# Tuning an antibody against ThiS, swap by swap

The target is the bacterial thiamine biosynthesis protein ThiS.

Target sequence: METVSVNGNIIEWTEGMTVRDVLNVMKYTFKLLIVDVNGEHVKRDQYDTYKVPKNSEVNVIHLMSGG

Starting antibody Fv: VH: EVQLVQSGAEVKKPGASVKVSCKASGFTVDHFLAHWVRQRPGQGLEWIGWILSEDGMTMFDPKFQGKARITVDASISTAYLELSRLRSDDTAVYYCSRGFLHYWGQGTLVTVSS VL: AVVMTQTPLSLPVTLGQPASISCKSSQSVEDAFGNTNLNWFQQRPGQSPKRLIYLVSNRASGVPDRFSGSGSGTDFTLKISRVEAEDLGVYYCWQGLGGPFTFGQGTKLEIK

The two are predicted to dock like this:
Amino acid sequence: METVSVNGNIIEWTEGMTVRDVLNVMKYTFKLLIVDVNGEHVKRDQYDTYKVPKNSEVNVIHLMSGG
Amino acid sequence: EVQLVQSGAEVKKPGASVKVSCKASGFTVDHFLAHWVRQRPGQGLEWIGWILSEDGMTMFDPKFQGKARITVDASISTAYLELSRLRSDDTAVYYCSRGFLHYWGQGTLVTVSS
Amino acid sequence: AVVMTQTPLSLPVTLGQPASISCKSSQSVEDAFGNTNLNWFQQRPGQSPKRLIYLVSNRASGVPDRFSGSGSGTDFTLKISRVEAEDLGVYYCWQGLGGPFTFGQGTKLEIK
């Protein structure tokens, strides 16, 4: 089984897996996210097309607004 | 491989401004999250702020709000830190970083002296 | 802002012996996803910082397995199982939750 790490959580990797797929597997439903794949920023409009390599370190943070 | 290369050392007088650059190479994407971090002589690391290159959104530690300005030129994969109204206690090494502090530049010494 | 407090600030060690560094946060650093955003960085003399541990216990790529992180709540620990000469330098904890991001004061690891 091939994997990716998402915020330190190991999930199964599948060929063609996108950032959107990762967010769906993790159930990350927040709108204002910053996604990083191996230290590289993935724009929000690329979530559906950016293919995550196997064995990647994916980091996702929720942007907190002030107040 | 991934590299962040910063502009050279600066010597400034109190009251002046300085602009430090940080150019990235070896990345496969053209947008980035960039941070600036300060280290005064003999002191620890201090996070200054970040910029998200895709829309120019910034956040700062409150003690740098109004002192620091962070900008980006995504077309050349470069982030900038501008510091205004320099004081002697702004003397420090200034580091840039990308991602969630994954990659670091070599640092830029800014010396403020009369 | 979240204050990160490291102890000790200076840690003299003997090569081959273990070392342990504490980091305490003034409040929770758990993010909206339930992950604890506590990270460790190493700065060797004259060098830029380097990421060691992310999200409490995950070693960054290329970091030797003699480095380990642990902790929960507000209390976190970085351990080196057998100190080597290349390990000397300053170690920082860092919270990446925000509001703003903050480093601990640093712990200087010195060889006796």

Every structure and binding effect described here is computed, not measured.

## VH H to S at position 31; VL N to Q at position 37

Antibody residues, numbered sequentially along each chain, are marked VH or VL; unmarked residues belong to the target. VH H31 rests against K43, and VL N37 grazes I61. What happens with a smaller residue at the first site and a longer one at the second?

Predicted binding is stronger, and this design becomes the parent. VH S31 keeps the K43 contact and hydrogen-bonds to H41, while VH D30 gains a salt bridge to K43. VL Q37 still only grazes I61. A small side chain may let the VH loop settle closer, though neither swap is tested alone.

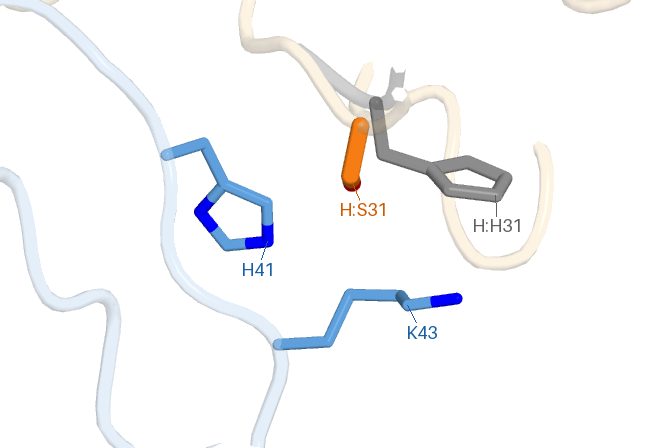
VH H to S at position 31 beside H41 and K43, with the old side chain gray, the new one orange and target residues blue. Throughout, dashed lines are the polar contacts of just the one model drawn; some don't hold up in repeat predictions, and the text doesn't count them.

## VH F to Y at position 27, G to A at 99 and H to N at 102

VH F27 lies against E40, VH G99 skims D36 and G39, and VH H102 contacts G39 and hydrogen-bonds to E57. Can these sites take fairly conservative replacements?

The predicted effect is strongly negative. VH N102 loses its hold, VH Y27 only brushes E40, and VH A99 skims I34 and I61 instead. Backbone hydrogen bonds from VH T28 and VH V29 to E40 also vanish, suggesting that the loop has shifted.

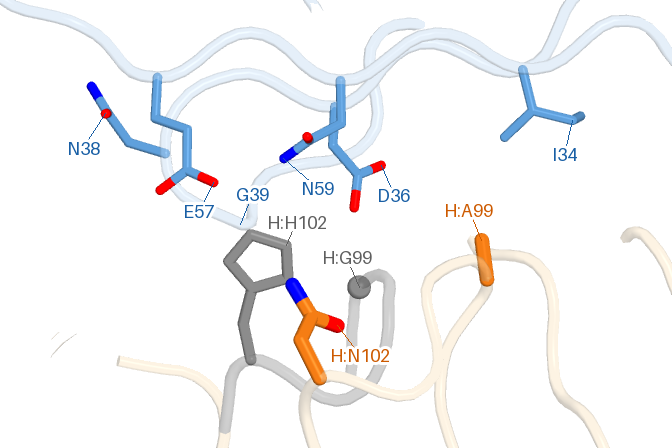
VH H to N at position 102 and G to A at 99, with I34, D36, G39 and E57.

## VH S to W at position 31 and E to Y at 54

Both old residues contact K43 and hydrogen-bond to H41, and VH E54 also forms a salt bridge with R44. Would aromatic rings serve here?

Predicted binding is much weaker. VH W31 retains only K43, and VH Y54 loses contact. This basic patch probably prefers compact polar or acidic partners to large rings.

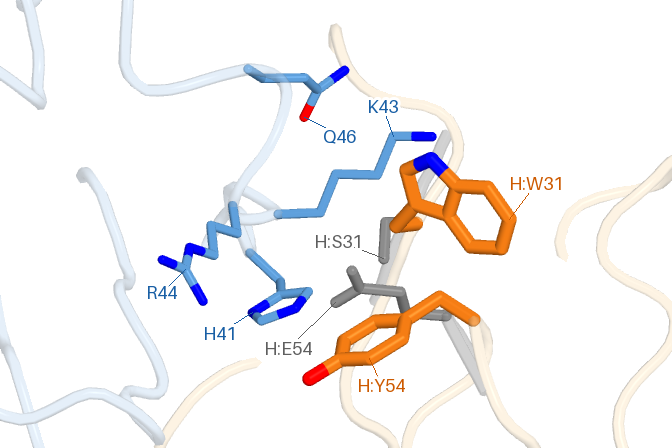
VH S to W at position 31 and E to Y at 54, near H41, K43 and R44.

## VH V to N at position 29; VL F to Y at position 33 and F to P at 101

VH V29 touches E40 and Y50, and its backbone bonds to E40. VL F33 nestles among Y28, F30, L33, V60, I61 and H62, while VL F101 makes no lasting contact. Is it worth adding polar groups to hydrophobic contacts?

The swaps are predicted to be beneficial, and all three pass into the new parent. VH N29 adds hydrogen bonds to Y50 and the H41 backbone. VL Y33 touches fewer residues but bonds to the F30 backbone, and VL P101 stays clear of the target. Well-placed hydrogen bonds plausibly outweigh the lost packing.

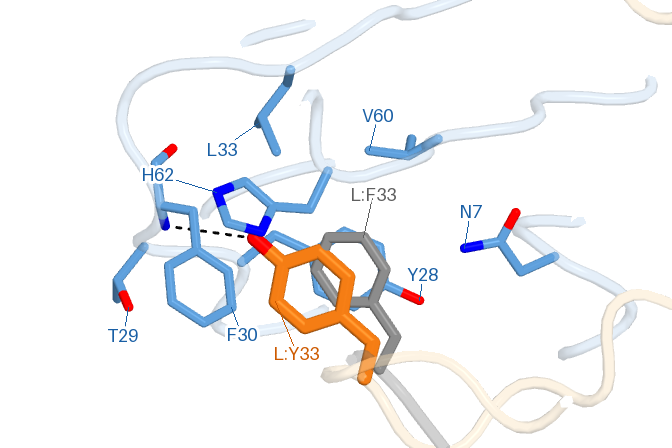
VL F to Y at position 33, among Y28, F30, L33, V60 and H62.

## VH H to Y at position 102; VL P to M at position 100

In the parent, VH H102 touches G39 and bonds to E57, and VL P100 has no stable target contact. How do tyrosine and methionine compare?

This design is superior by the score and becomes the parent. VH Y102 keeps the hydrogen bond and lies across N38, G39 and E57, and the VH F100 backbone now bonds to D36. VH S31 lets go of H41, and VL M100 makes no contact. The larger ring's wider coverage is the likeliest explanation.

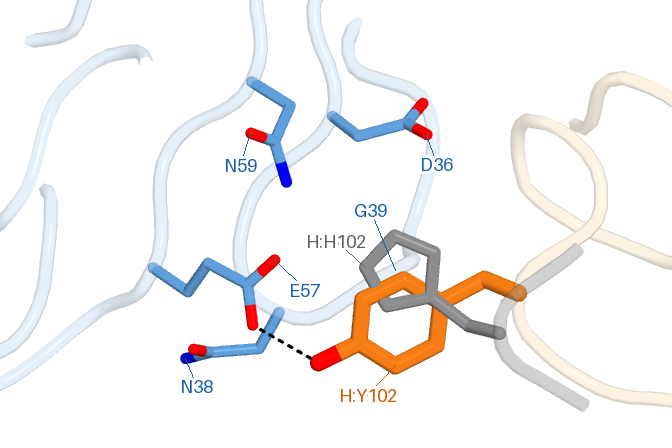
VH H to Y at position 102, beside N38, G39 and E57.

## VH Y to L at position 103; VL A to G at position 32

VH Y103 covers G39 and hydrogen-bonds to the N38 backbone, and VL A32 touches H62. Can both be trimmed?

Trimming is predicted to impair binding. Both new residues lose contact, and VH Y102 loses E57. Leucine lacks tyrosine's reach and hydroxyl, and glycine has no side chain, so either may contribute.

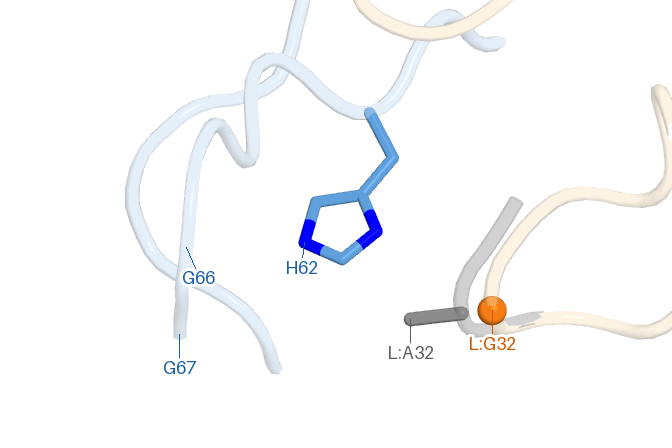
VL A to G at position 32, near H62, G66 and G67.

## VH Y to E at position 103; VL N to L at position 35

VH Y103 bonds to the N38 backbone, while VL N35 touches N7 and bonds to Y28. What do an acid and a hydrophobic residue make of these sites?

The pair is predicted to be highly deleterious. VH E103 makes no contact, and VL L35 keeps only N7. The lost hydrogen bonds probably matter: leucine's side chain cannot form one, and charged glutamate cannot donate one as tyrosine can.

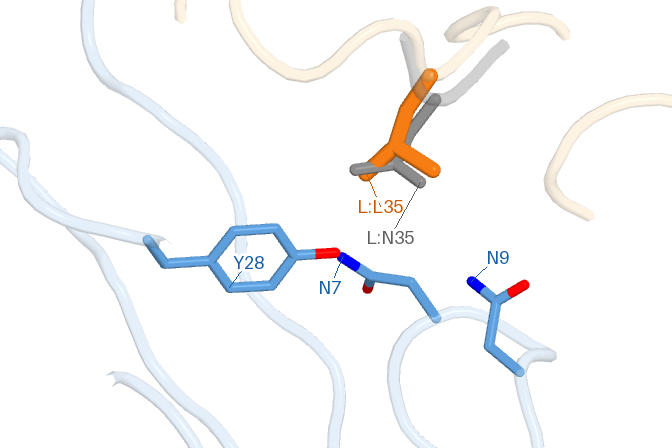
VL N to L at position 35, with N7, N9 and Y28.

## VH Y to H at position 102; VL Y to F at position 33

VH Y102 spans N38, G39 and E57. VL Y33 now touches Y28 and H62 and bonds to the backbones of T29 and F30. What if both revert to their starting residues?

The design is inferior by the score. VH H102 holds only G39, and VL F33 regains hydrophobic contacts but loses its backbone bonds. At least one of these tyrosines appears to matter.

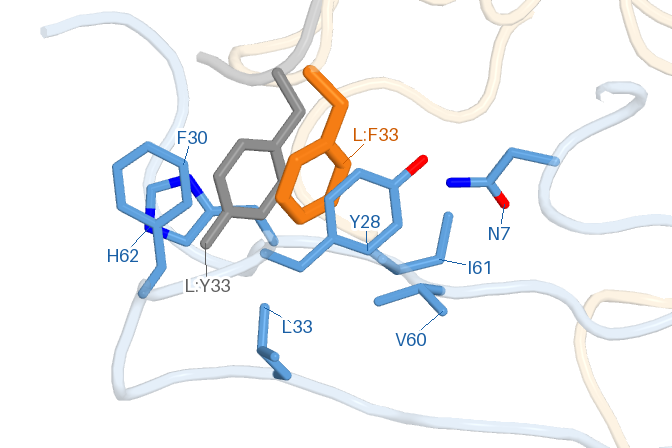
VL Y to F at position 33, among Y28, F30, L33, V60 and H62.

## VH L to Y at position 52, G to A at 99 and F to M at 100

VH L52 leans on H41, and VH G99 skims D36 and G39. VH F100 covers I34 and I61, with its backbone bonded to D36. How does this rearrangement of bulk fare?

The predicted effect is negative. VH Y52 bonds to H41 and VH A99 meets G39, but VH M100 only brushes D36 and I61. Flexible methionine may cover the isoleucines less well than a flat ring.

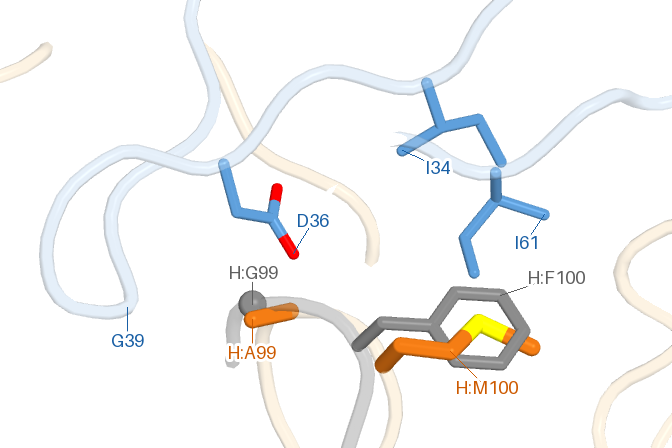
VH F to M at position 100 and G to A at 99, with I34, D36, G39 and I61.

## VH S to L at position 31 and G to L at 99

VH S31 touches K43, and VH G99 sits just off D36 and G39. Is there room for two leucines?

The swaps are predicted to impair binding severely. VH L31 touches H41 and K43, and VH L99 meets D36, G39 and H41, yet VH F27 and VH N29 lose E40. The extra bulk may wedge that loop away, so new contacts can come at the expense of existing ones.

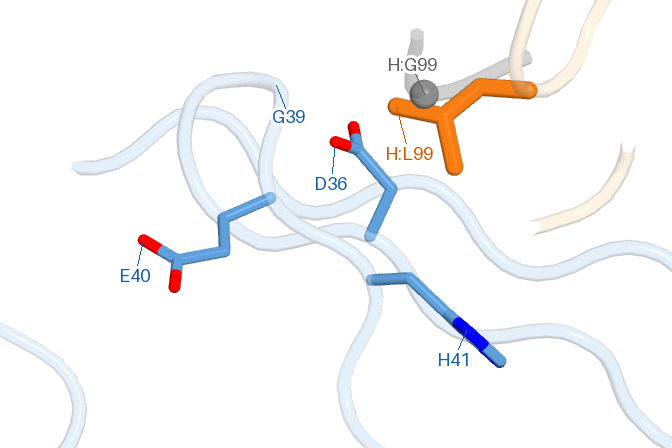
VH G to L at position 99, beside D36, G39, E40 and H41.

## VH S to N at position 31; VL V to L at position 29

VH S31 rests on K43, and VL V29 has no lasting contact. Does a modest size increase register?

It is predicted to be neutral, and the parent stays. VH N31 still touches K43, and VL L29 remains out of contact. VH position 31 seems to accept either small polar residue.

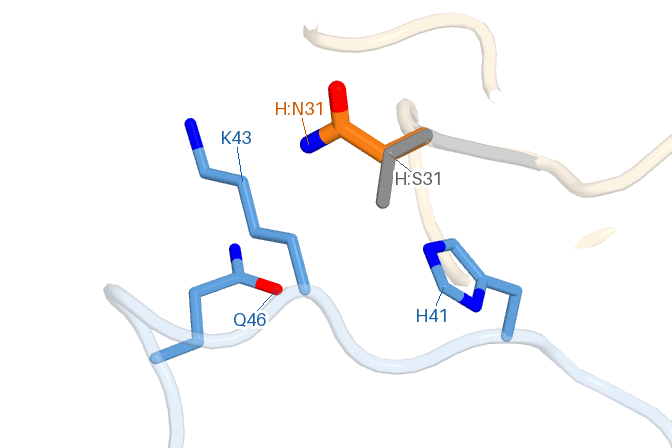
VH S to N at position 31, near H41, K43 and Q46.

## VH F to R at position 27 and F to E at 32

VH F27 lies against E40, and VH F32 grazes H41. What happens when both rings give way to charges?

Predicted binding is about the same, so the parent is kept. The new residues only brush E40 and H41, and neither forms a salt bridge. Nearby gains, such as VH N29 bonding to Q46, may offset its lost bond to Y50.

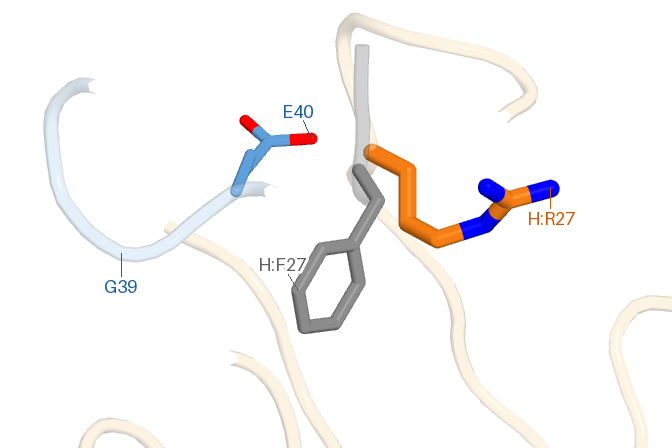
VH F to R at position 27, with G39 and E40.

## VH F to L at position 27 and Y to W at 103; VL G to K at position 99

VH F27 contacts E40, VH Y103 contacts N38 and G39, and VL G99 skims I61, H62 and L63. Can leucine, tryptophan and lysine take their places?

Predicted binding is weaker. VH L27 keeps E40 and VL K99 reaches L63, but VH W103 covers G39 without bonding to N38. Every replacement of VH Y103 loses that bond, which suggests its hydroxyl matters.

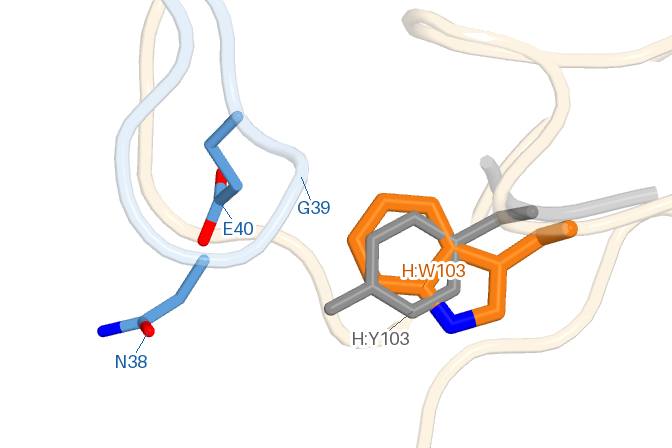
VH Y to W at position 103, beside N38, G39 and E40.

## VL Y to F at position 33, N to E at 58 and L to V at 97

VL Y33 bonds to the T29 and F30 backbones, VL N58 grazes G8, and VL L97 touches S65. What follows from changing all three light-chain loops?

The predicted effect is negative. VL E58 and VL V97 make no contact. VL F33 again lacks the backbone bonds, adding to the case for tyrosine without isolating it.

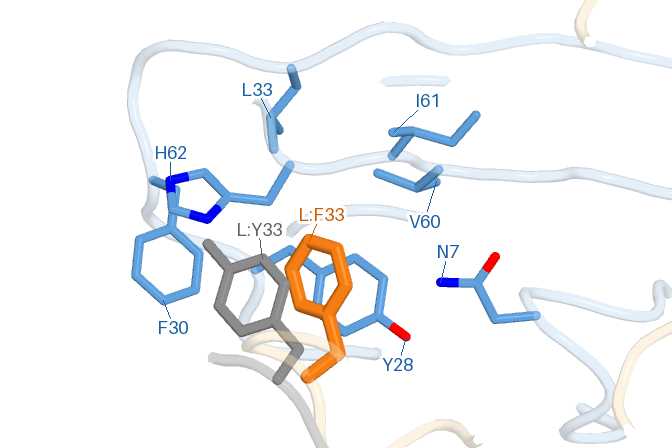
VL Y to F at position 33, with Y28, F30, V60 and H62.

## VH T to S at position 28 and L to I at 52

VH T28 bonds to E40 through its backbone, and VH L52 leans on H41. Do close chemical relatives make a difference?

The predicted effect is negligible, and the parent stands. Both contacts persist, as expected for a backbone bond and a similar hydrophobic side chain. VH E54 loses its bond to H41 at little apparent cost.

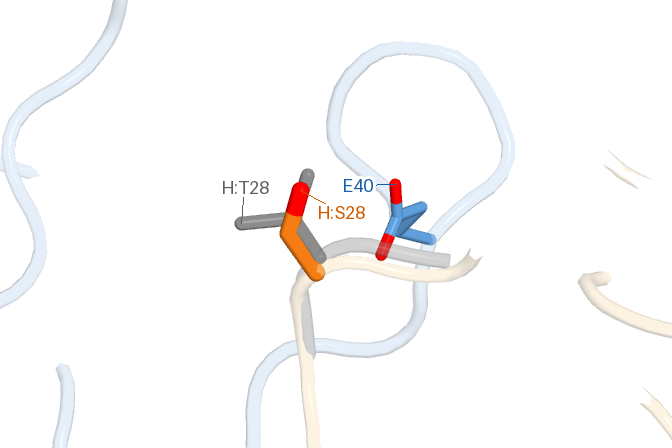
VH T to S at position 28, next to E40.

## VL Y to E at position 33 and Y to L at 54

VL Y33 lies against Y28 and H62 while bonding to the target backbone, and VL Y54 rests on E57. Are these rings replaceable?

Their removal is predicted to be deleterious. VL E33 keeps Y28 and H62 but loses the backbone bonds, and VL L54 only grazes E57. Like phenylalanine, glutamate seems unable to stand in for the hydroxyl of VL Y33.

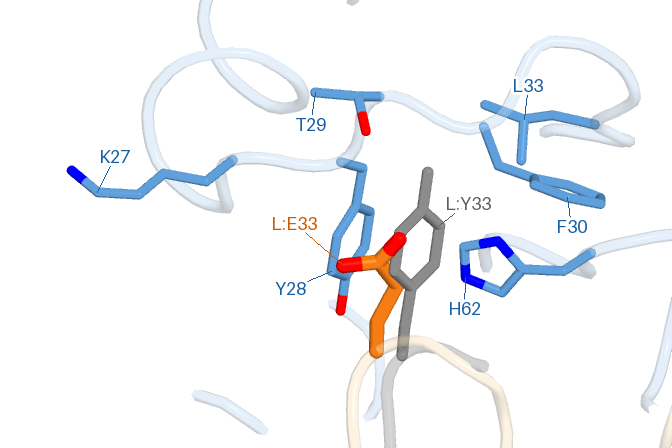
VL Y to E at position 33, among Y28, T29, F30 and H62.

## VH Y to F at position 102; VL A to P at position 32 and P to I at 101

VH Y102 covers N38, G39 and E57 and bonds to E57. VL A32 touches H62, and VL P101 has no lasting contact. How does a more hydrophobic trio do?

Predicted binding is essentially unchanged, and the parent remains. VH F102 covers the same residues without the hydrogen bond, VL P32 keeps H62, and VL I101 stays clear. At VH position 102, the ring seems to count for more than the hydroxyl.

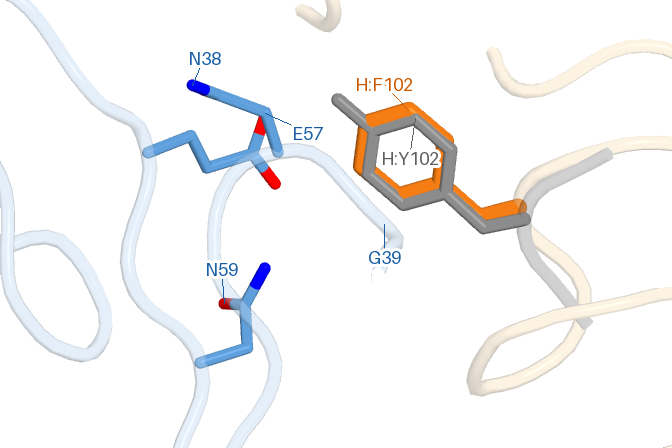
VH Y to F at position 102, beside N38, G39 and E57.

## What ThiS asks of a binder

The best design is the fifth, far superior to the start by the score, with a confidently predicted interface. It carries VH N29, S31 and Y102, and VL Y33, Q37, M100 and P101. The last three make little or no target contact, so contacts do not explain any part they play.

Final sequence: VH: EVQLVQSGAEVKKPGASVKVSCKASGFTNDSFLAHWVRQRPGQGLEWIGWILSEDGMTMFDPKFQGKARITVDASISTAYLELSRLRSDDTAVYYCSRGFLYYWGQGTLVTVSS VL: AVVMTQTPLSLPVTLGQPASISCKSSQSVEDAYGNTQLNWFQQRPGQSPKRLIYLVSNRASGVPDRFSGSGSGTDFTLKISRVEAEDLGVYYCWQGLGGMPTFGQGTKLEIK

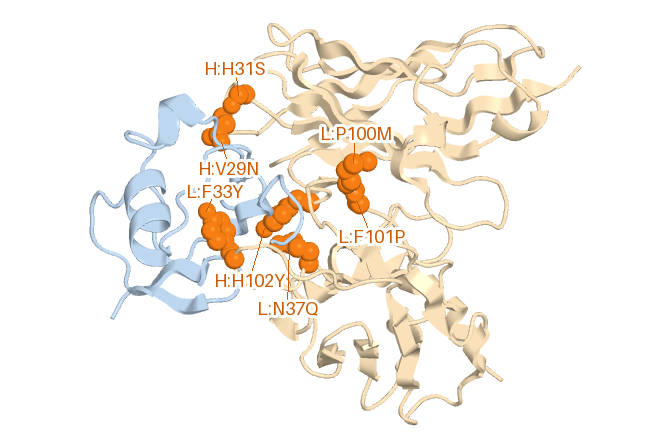
The final complex, with the target pale blue, the antibody pale orange and side chains that differ from the start as orange spheres.

Because the swaps come in groups, advice on single positions is inference. The predictions favor aromatic cover for the hydrophobic patch at I34, I61 and L63, supplied by VH W50 and VH F100, and tyrosine or phenylalanine at VH position 102 over N38, G39 and E57. They favor tyrosines that reach the target backbone: VH Y103 at N38, and VL Y33 at T29 and F30.

Polar partners suit the rest. The preferred set has VH N29 by E40, H41 and Y50, serine or asparagine at VH position 31, VH E54 near H41 and K43, and VL N35 by Y28, with VL R51 pairing with E57.

The predictions argue against bulk at VH position 31, replacing VH G99, and giving up the backbone bonds of the tyrosines, even when new contacts appear in exchange.